Researcher: The target is a stress-response A/B barrel domain-containing protein from Schumannella: MLRHVLIFTLKSDDPTEKAHQVAEIRAKLVGLMDVIPEIKRMDVPADSTGIPRNGDFAIDSDFDDAAGLQAYIDHPAHVEVAKFIGTLVASRAAIDFTL

The starting nanobody, numbered sequentially along its chain, is: QVQLQESGGGLVQAGGSLRLSCAASERTSYFPAMGWFRQGPGKEREFAAAIILVGDITYYADSVKGRFTISRDNDKNTVYLQMNSLKPDDTAVYYCAARVQSYRGVPGSESQYDYWGQGTQVTVSS

The predicted pose of the binder on its target:
């Protein structure tokens, strides 16, 4: 099992706008499970604390292995969702690790 | 709390058309999937159509494919079911449903949907 974790910061500084953007991003990412069988788990939590150094939301996901992760990354549905997320985010960080 | 309100049902002659609407209390872009189910007299509730947020990909039951079209208008927080070439067998209570949680697979099962409307009656006369 390979865990794929990202933390994002949004460009917006308006808390109401950020909440809407995270909700839509979450719905798009969770919806990928309908069409990308390689995704074994997809969670998209928002930051609950508002601590200034924290990101705004995360992707917390599982894949069987690196080949499964690569198939997800290259999948046309993911490419479109990633493009949408890219229009909204200021930064990202990622870590992939085996369980 | 998500609330769904169906409208547009009624009586129509066979061969006719109806457009059902489902107004959501939240933005429709918050739901990974929305769908329509129907329950005919003396029957179990069955899947009719679904639309997923990703790419507005649509799914249809074989019994309605080619005649029904599901669509979404995010500006109005509304999902539609355009029903053409209606048959008496299409007579049913039509329910709108929305999914918030993660589910695997094609969006055709009732268990995939978290919120349901009260339903709207469609009656197709011969």
């Amino acid at each position: 099992m390979l865990r794929h974790v990202l933390i994002f910061t949004l460009k917006s500084d308006d808390p109401t706008e950020k909440a809407h953007q995270v909700a839509e991003i979450r719905a798009k990412l969770v919806g990928l499970m309908d069409v990308i069988p390689e995704i074994k788990r997809m969670d998209v939590p928002a930051d609950s604390t508002g601590i200034p150094r924290n990101g705004d939301f995360a992707i917390d996901s599982d894949f069987d292995d690196a080949a499964g992760l690569q198939a997800y990354i290259d999948h046309p549905a993911h490419v479109e969702v990633a493009k949408f997320i890219g229009t909204l985010v200021a930064s990202r960080a990622a870590i992939d690790f085996t369980l | 709390q998500v609330q769904l309100q169906e409208s547009g049902g009624g009586l129509v002659q066979a061969g006719g058309s109806l457009r059902l609407s489902c107004a959501a209390s939240e933005r429709t872009s918050y739901f990974p999937a929305m769908g329509w189910f129907r329950q005919g007299p003396g029957k179990e509730r069955e899947f009719a159509a679904a639309i997923i947020l990703v790419g507005d990909i649509t799914y249809y039951a074989d019994s309605v494919k080619g005649r029904f079209t599901i669509s979404r208008d995010n500006d109005k927080n509304t999902v539609y079911l355009q029903m053409n070439s209606l048959k008496p067998d299409d007579t049913a209570v039509y329910y709108c449903a929305a999914r918030v949680q993660s589910y695997r697979g094609v969006p055709g099962s009732e268990s995939q949907y978290d919120y349901w409307g009260q339903g709207t009656q469609v009656t197709v006369s011969s």

Modeller: All structures and outcomes discussed here are computed predictions, unverified by measurement.

Researcher: The first round puts leucine in place of Tyr30 in the binder's CDR1. The tyrosine hydrogen-bonds to target His20 and rests against it and Ala23. Does this swap tend to improve or spoil binding?

Modeller: It tends to spoil predicted binding, so the starting sequence remains the working design. The variant has no reliable placement on the target, which leaves the cause unclear.

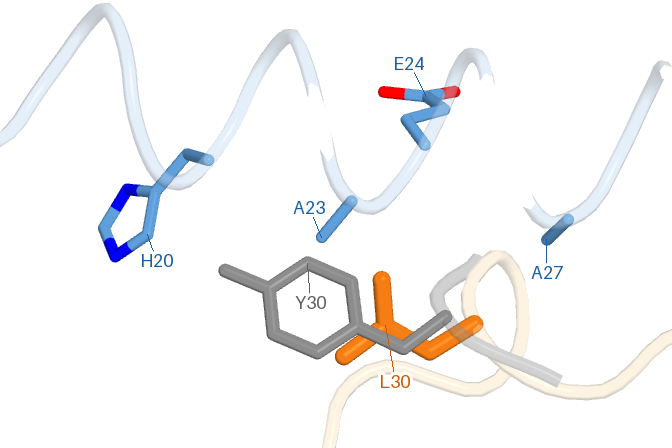
Leucine in place of Tyr30, with the old side chain gray, the new one orange, and target His20, Ala23, Glu24 and Ala27 blue. In every panel, a dashed line is a polar contact in that particular model; only those that persist from model to model count as bonds in the text.

Researcher: Binder Gln101, in CDR3, only grazes target Arg26 and Val30. How would binding shift with asparagine in its place?

Modeller: It is not expected to shift, and glutamine stays. The shorter amide grazes the same residues, so there is probably little to gain or lose.

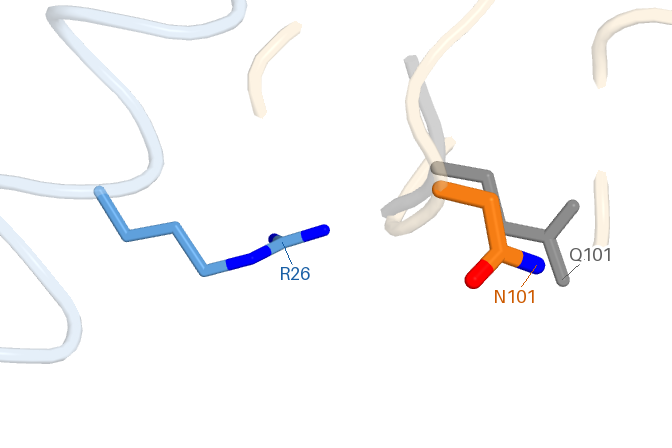
Asparagine in place of Gln101, beside target Arg26.

Researcher: CDR3's Tyr103 lightly brushes target Met33 and Asp34. Claim: glutamine in place of Tyr103 makes a better binder. Agree or disagree?

Modeller: Agree, it is predicted to bind better, and Gln103 joins the working design. It makes no lasting target contact, and binder Ser102 loses its hydrogen bond to the backbone of target Met42, so the contacts don't explain the gain.

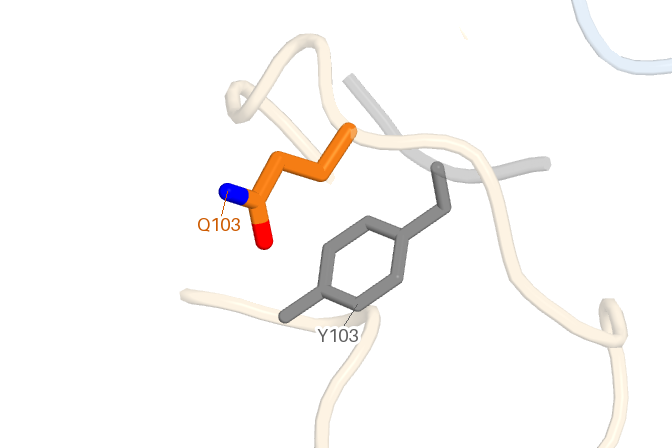
Glutamine in place of Tyr103, with no target residue near enough to draw.

Researcher: Next come proline in place of Tyr30 and valine in place of Pro32. Tyr30 bonds to target His20 and now lies against Glu24 as well as Ala23, while Pro32 meets target Ala27 and Val30. Gain, loss or neutral?

Modeller: A predicted loss, and neither is kept. No dependable bound arrangement emerges. Moving a proline may reshape CDR1, but neither swap can be blamed alone.

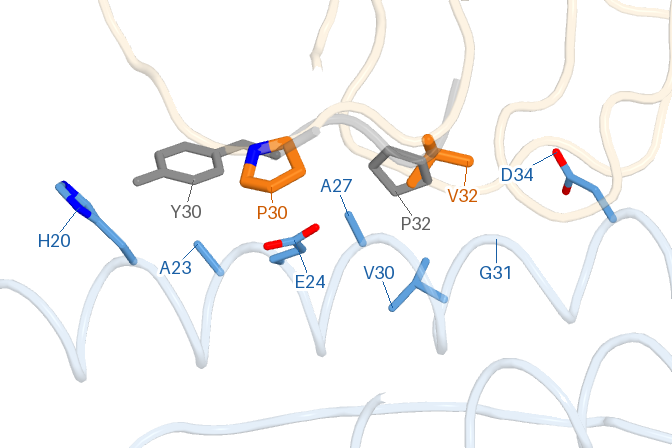
Proline in place of Tyr30 and valine in place of Pro32, near target His20, Ala23, Ala27 and Val30.

Researcher: Take histidine in place of Ser29 with serine in place of Tyr30. The old residues hydrogen-bond to target Glu24 and His20, respectively. Does the pair favour binding or disfavour it?

Modeller: It disfavours binding in the prediction and is dropped. His29 touches target Glu24 without the hydrogen bond, and Ser30 only skims target Ala23 and Ala27. The hold on this helix may loosen, though the two effects can't be separated.

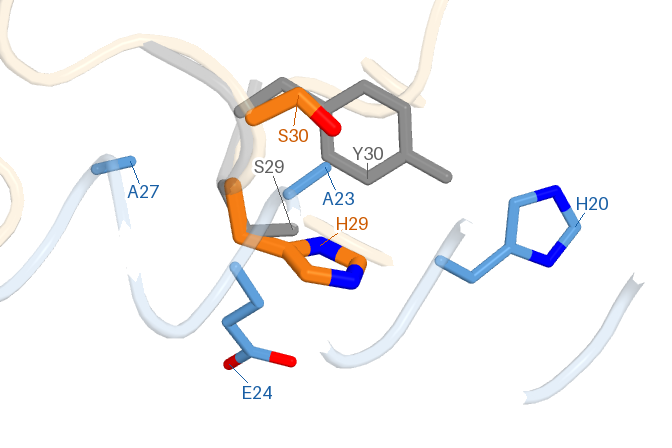
Histidine in place of Ser29 and serine in place of Tyr30, near target His20, Ala23, Glu24 and Ala27.

Researcher: CDR3's Arg104 hydrogen-bonds to the target backbone at Met33, Ile36, Pro37 and Ile39, and leans on Met33 and Pro37. What does asparagine in its place do to affinity?

Modeller: It leaves predicted affinity about the same, so arginine stays. Asn104 keeps only the contact with target Met33, while binder Ser102 regains its bond to the backbone of target Met42. That may compensate, or the arginine's bonds may be worth less than they appear.

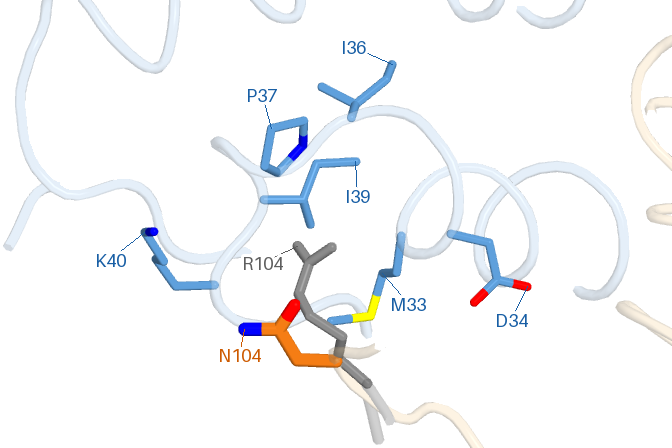
Asparagine in place of Arg104, near target Met33, Ile36, Pro37 and Ile39.

Researcher: Glycine in place of Tyr30 removes the binder side chain that meets target His20, Ala23 and Glu24. Does that tend to improve or spoil binding?

Modeller: It seems to do neither in the model, and tyrosine is retained. Gly30 hardly reaches target Ala23 and Ala27, and binder Ser29 loses its bond to target Glu24. The tyrosine's contacts therefore look dispensable, and losing them cannot alone explain the earlier setbacks. Perhaps glycine's flexibility compensates.

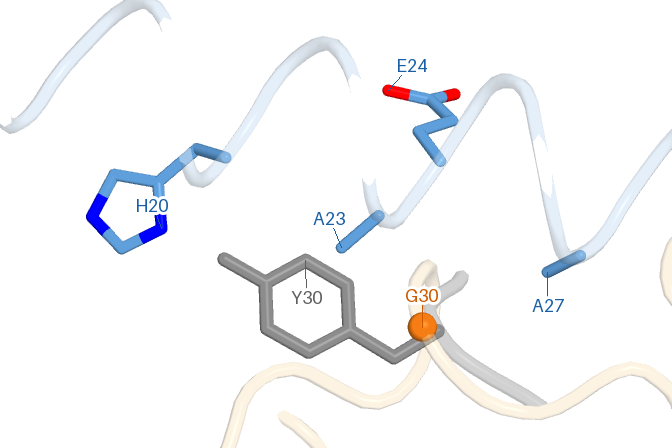
Glycine in place of Tyr30, near target His20, Ala23, Glu24 and Ala27.

Researcher: How would binding shift with aspartate in place of Arg104, the binder residue that bonds to the target backbone around Pro37?

Modeller: It is predicted to weaken sharply, so arginine stays again. No trustworthy pose is found. Since neutral asparagine is tolerated, the likely problem is a negative charge facing backbone carbonyl oxygens, which are themselves partly negative.

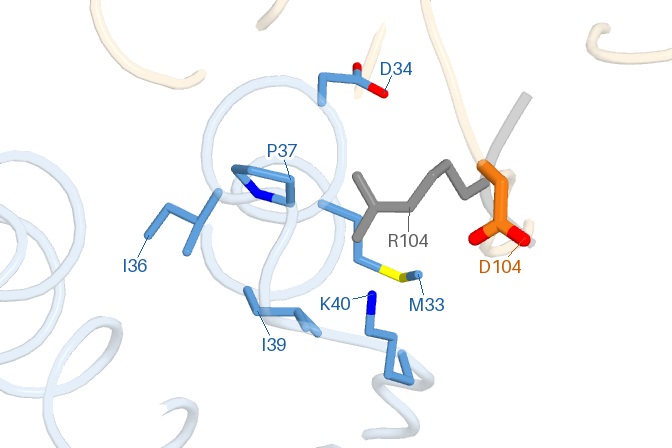
Aspartate in place of Arg104, near target Met33, Asp34, Ile36, Pro37 and Ile39.

Researcher: CDR2's Val54 sits against target Lys28, Gly31, Leu32 and Val81. Claim: alanine in place of Val54 beats the working design. Agree or disagree?

Modeller: Agree, modelled binding improves, and Ala54 is carried forward. It still touches target Lys28 and Leu32. Binder Pro107 gains contact with target Asp34, while target Glu24 loses its bond to binder Ser29 and its contact with binder Tyr30. A smaller side chain may let the nanobody settle more comfortably.

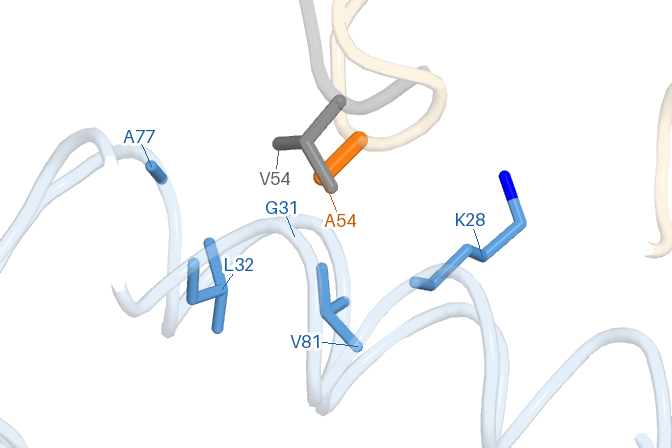
Alanine in place of Val54, near target Lys28, Gly31, Leu32 and Val81.

Researcher: This round pairs valine in place of Ala54, which touches target Lys28 and Leu32, with phenylalanine in place of Gln112, a CDR3 residue without stable target contact. Gain, loss or neutral?

Modeller: A computed loss, so both are discarded. Val54 reaches target Val81 again and Phe112 meets target Asp34. However, binder Arg27 loses its bond to target His20, and binder Ile52 leaves target Gly31 and Asp34. This fits a preference for alanine at 54, although phenylalanine may contribute.

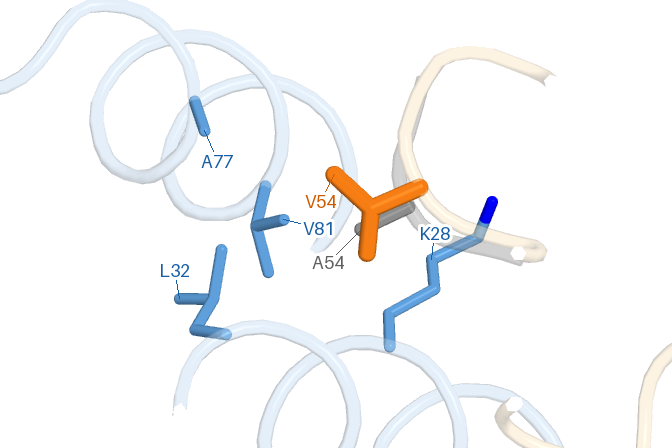
Valine in place of Ala54, near target Lys28, Leu32, Ala77 and Val81.

Researcher: Binder Tyr30 still bonds to target His20 and touches Ala23. Does tryptophan in its place favour binding or disfavour it?

Modeller: It strongly disfavours predicted binding and is not kept. The model cannot place this variant with confidence. Given that glycine is tolerated, the larger ring may simply be hard to fit beside the helix.

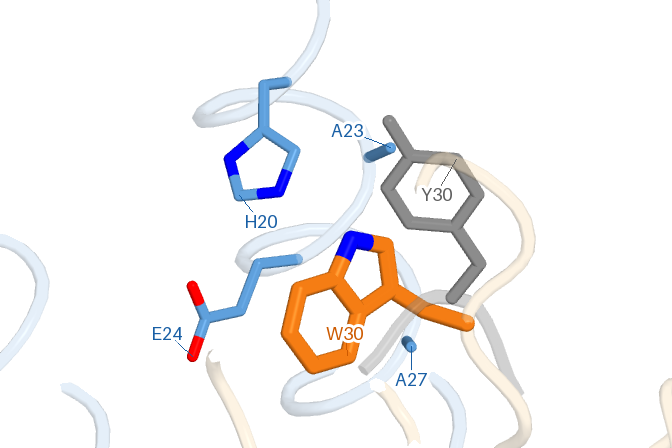
Tryptophan in place of Tyr30, near target His20, Ala23, Glu24 and Ala27.

Researcher: Binder Ser29 rests on target Glu24. What does aspartate in place of Ser29 do to affinity?

Modeller: It reduces expected affinity, so serine stays. Asp29 still touches Glu24, bringing two negative charges together, and binder Arg27 loses both its bond and its packing with target His20. Repulsion plausibly displaces this part of CDR1.

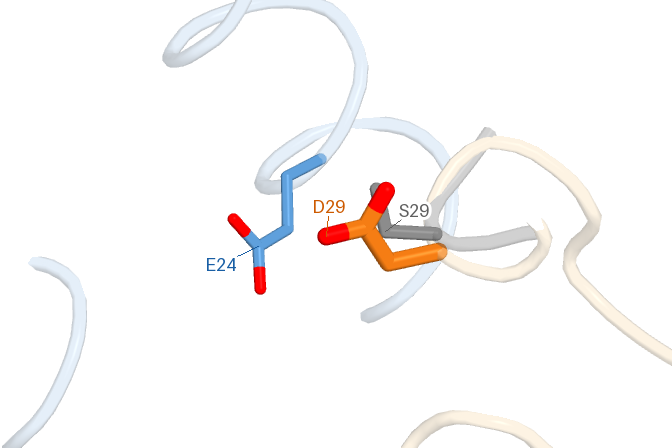
Aspartate in place of Ser29, beside target Glu24.

Researcher: CDR2's Gly55 just brushes target Glu80. Does proline in place of Gly55 tend to improve or spoil binding?

Modeller: It tends to spoil modelled binding, and glycine remains. Pro55 presses against target Ala77 and Glu80, but binder Ala54 trades target Lys28 for Gly31, and binder Tyr59 loses its hydrogen bond to the backbone of target Asp34. Proline's rigid backbone may distort the loop enough to outweigh the added contact.

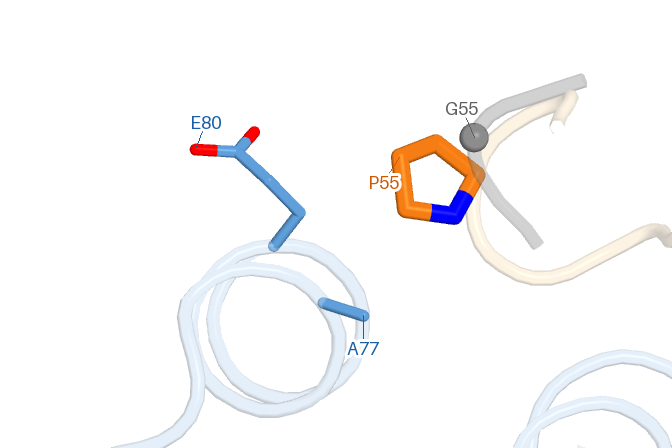
Proline in place of Gly55, near target Ala77 and Glu80.

Researcher: How would binding shift with tyrosine in place of Ser29 and glutamine in place of Val100? Ser29 touches target Glu24, and Val100, in CDR3, hydrogen-bonds through its backbone to target Arg26.

Modeller: It is expected to weaken greatly, and neither swap is adopted. Both contacts survive, while target Asp34 loses binder Pro107 and gains a bond with the backbone of binder Gly105. These modest changes don't explain so large a drop or single out either swap.

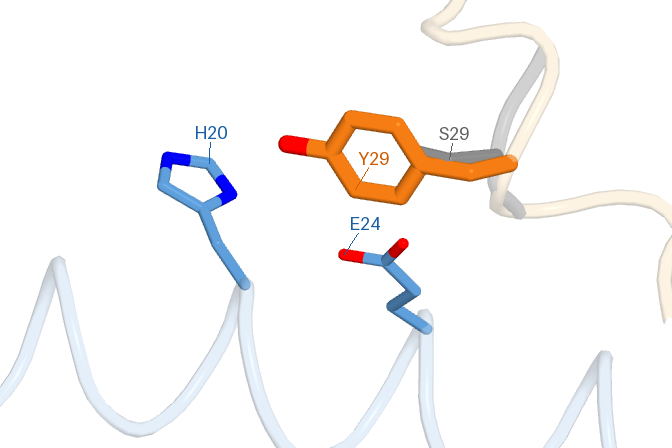
Tyrosine in place of Ser29, near target His20 and Glu24.

Researcher: In CDR2, Leu53 lies against target Ala27 and Lys28, and Gly55 skims target Glu80. Claim: lysine in place of Leu53 with tyrosine in place of Gly55 binds better. Agree or disagree?

Modeller: Disagree; it is predicted to bind far worse, and the working design stands. No convincing complex emerges. Lysine could repel target Lys28, and tyrosine could crowd the loop, but neither is tested alone.

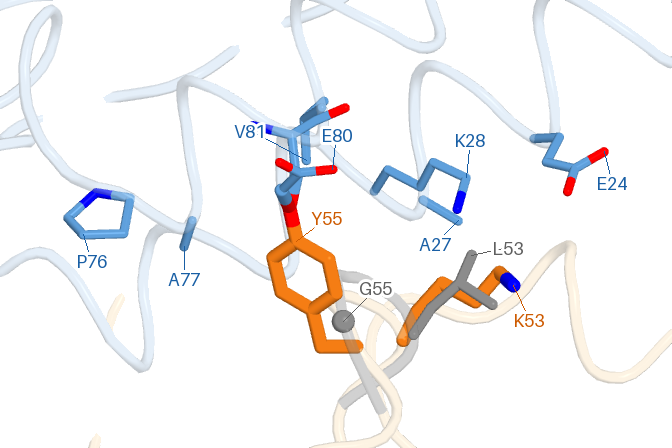
Lysine in place of Leu53 and tyrosine in place of Gly55, near target Ala27, Lys28, Ala77 and Glu80.

Researcher: Now consider proline in place of Val100, the binder residue whose backbone bonds to target Arg26. Gain, loss or neutral?

Modeller: A large predicted loss, so valine stays. Pro100 has no persistent target contact, binder Arg27 loses its bond to target His20, and binder Ser102 leaves target Val30. New bonds from binder Gln101 to target Arg26 and the Ala23 backbone don't make up for it, nor does binder Tyr59 meeting target Val35. Proline probably bends CDR3 away from the shape its backbone bond requires.

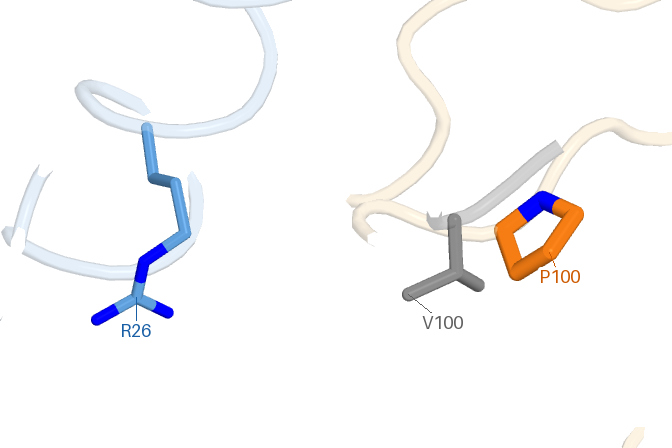
Proline in place of Val100, beside target Arg26.

Researcher: CDR1's Phe31 scarcely reaches target Ala27, while CDR2's Ile52 sits on target Gly31 and Asp34. Does proline in place of Phe31, with phenylalanine in place of Ile52, favour binding or disfavour it?

Modeller: It heavily disfavours computed binding, and both are dropped. The pose is too uncertain to read contacts from. A distorted CDR1, an oversized ring against the helix, or both could be responsible.

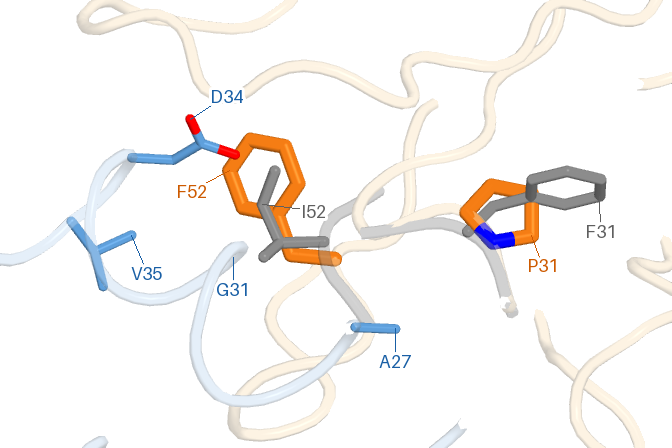
Proline in place of Phe31 and phenylalanine in place of Ile52, near target Ala27, Gly31, Asp34 and Val35.

Researcher: In CDR1, Thr28 has no regular target contact and Ala33 only grazes target Asp34. What do isoleucine in place of Thr28 and serine in place of Ala33 do to affinity?

Modeller: They raise predicted affinity, and both enter the working design. Ile28 still lacks a steady partner and Ser33 still only grazes target Asp34, so the contacts reveal neither the reason nor which swap matters.

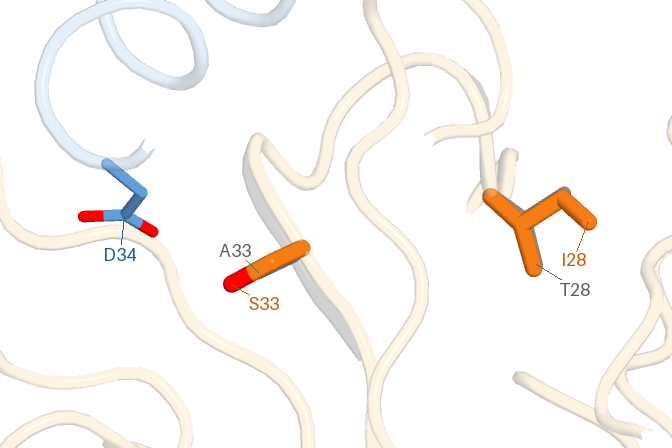
Isoleucine in place of Thr28 and serine in place of Ala33, with target Asp34.

Researcher: Which design is best overall?

Modeller: The one carrying Ile28, Ser33, Ala54 and Gln103. It has a confidently modelled interface and is predicted to bind far better than the start: QVQLQESGGGLVQAGGSLRLSCAASERISYFPSMGWFRQGPGKEREFAAAIILAGDITYYADSVKGRFTISRDNDKNTVYLQMNSLKPDDTAVYYCAARVQSQRGVPGSESQYDYWGQGTQVTVSS

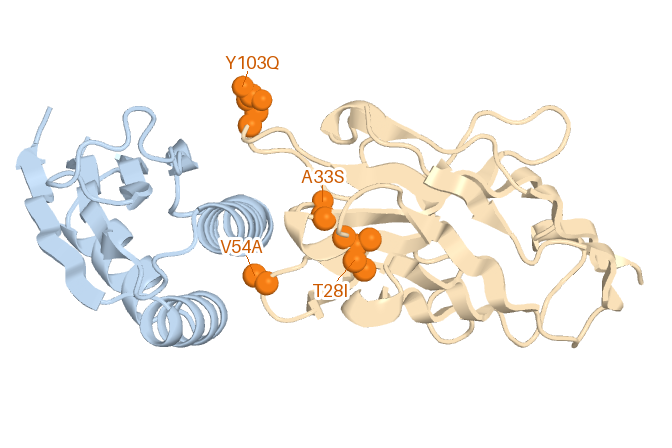
The whole final complex, with the target pale blue, the binder pale orange, and side chains that differ from the start as orange spheres.

Researcher: What does this target want from a binder?

Modeller: The predictions favour a close fit along its helical stretch from His20 to Val35. In CDR1, Arg27 and Tyr30 hydrogen-bond to target His20, small, uncharged Ser29 sits beside target Glu24, and Pro32 covers target Ala27 and Val30. CDR2 supplies aliphatic packing through Ile52, Leu53, Ala54 and Ile57, with alanine preferred to valine at 54, and Tyr59 bonds to the backbone of target Asp34.

In CDR3, Arg99 forms a salt bridge with target Asp34, Pro107 rests on that same residue, and the Val100 backbone bonds to target Arg26. Binder position 104 appears to suit a positive or neutral hydrogen-bond donor.

On the binder, the predictions argue against negative charge at 29 or 104, proline at 55 or 100, and leucine or tryptophan at 30, although glycine is tolerated there. More contact is no guarantee of improvement: the predicted gains come from trimming one interface side chain and from changing residues that make little or no contact with the target.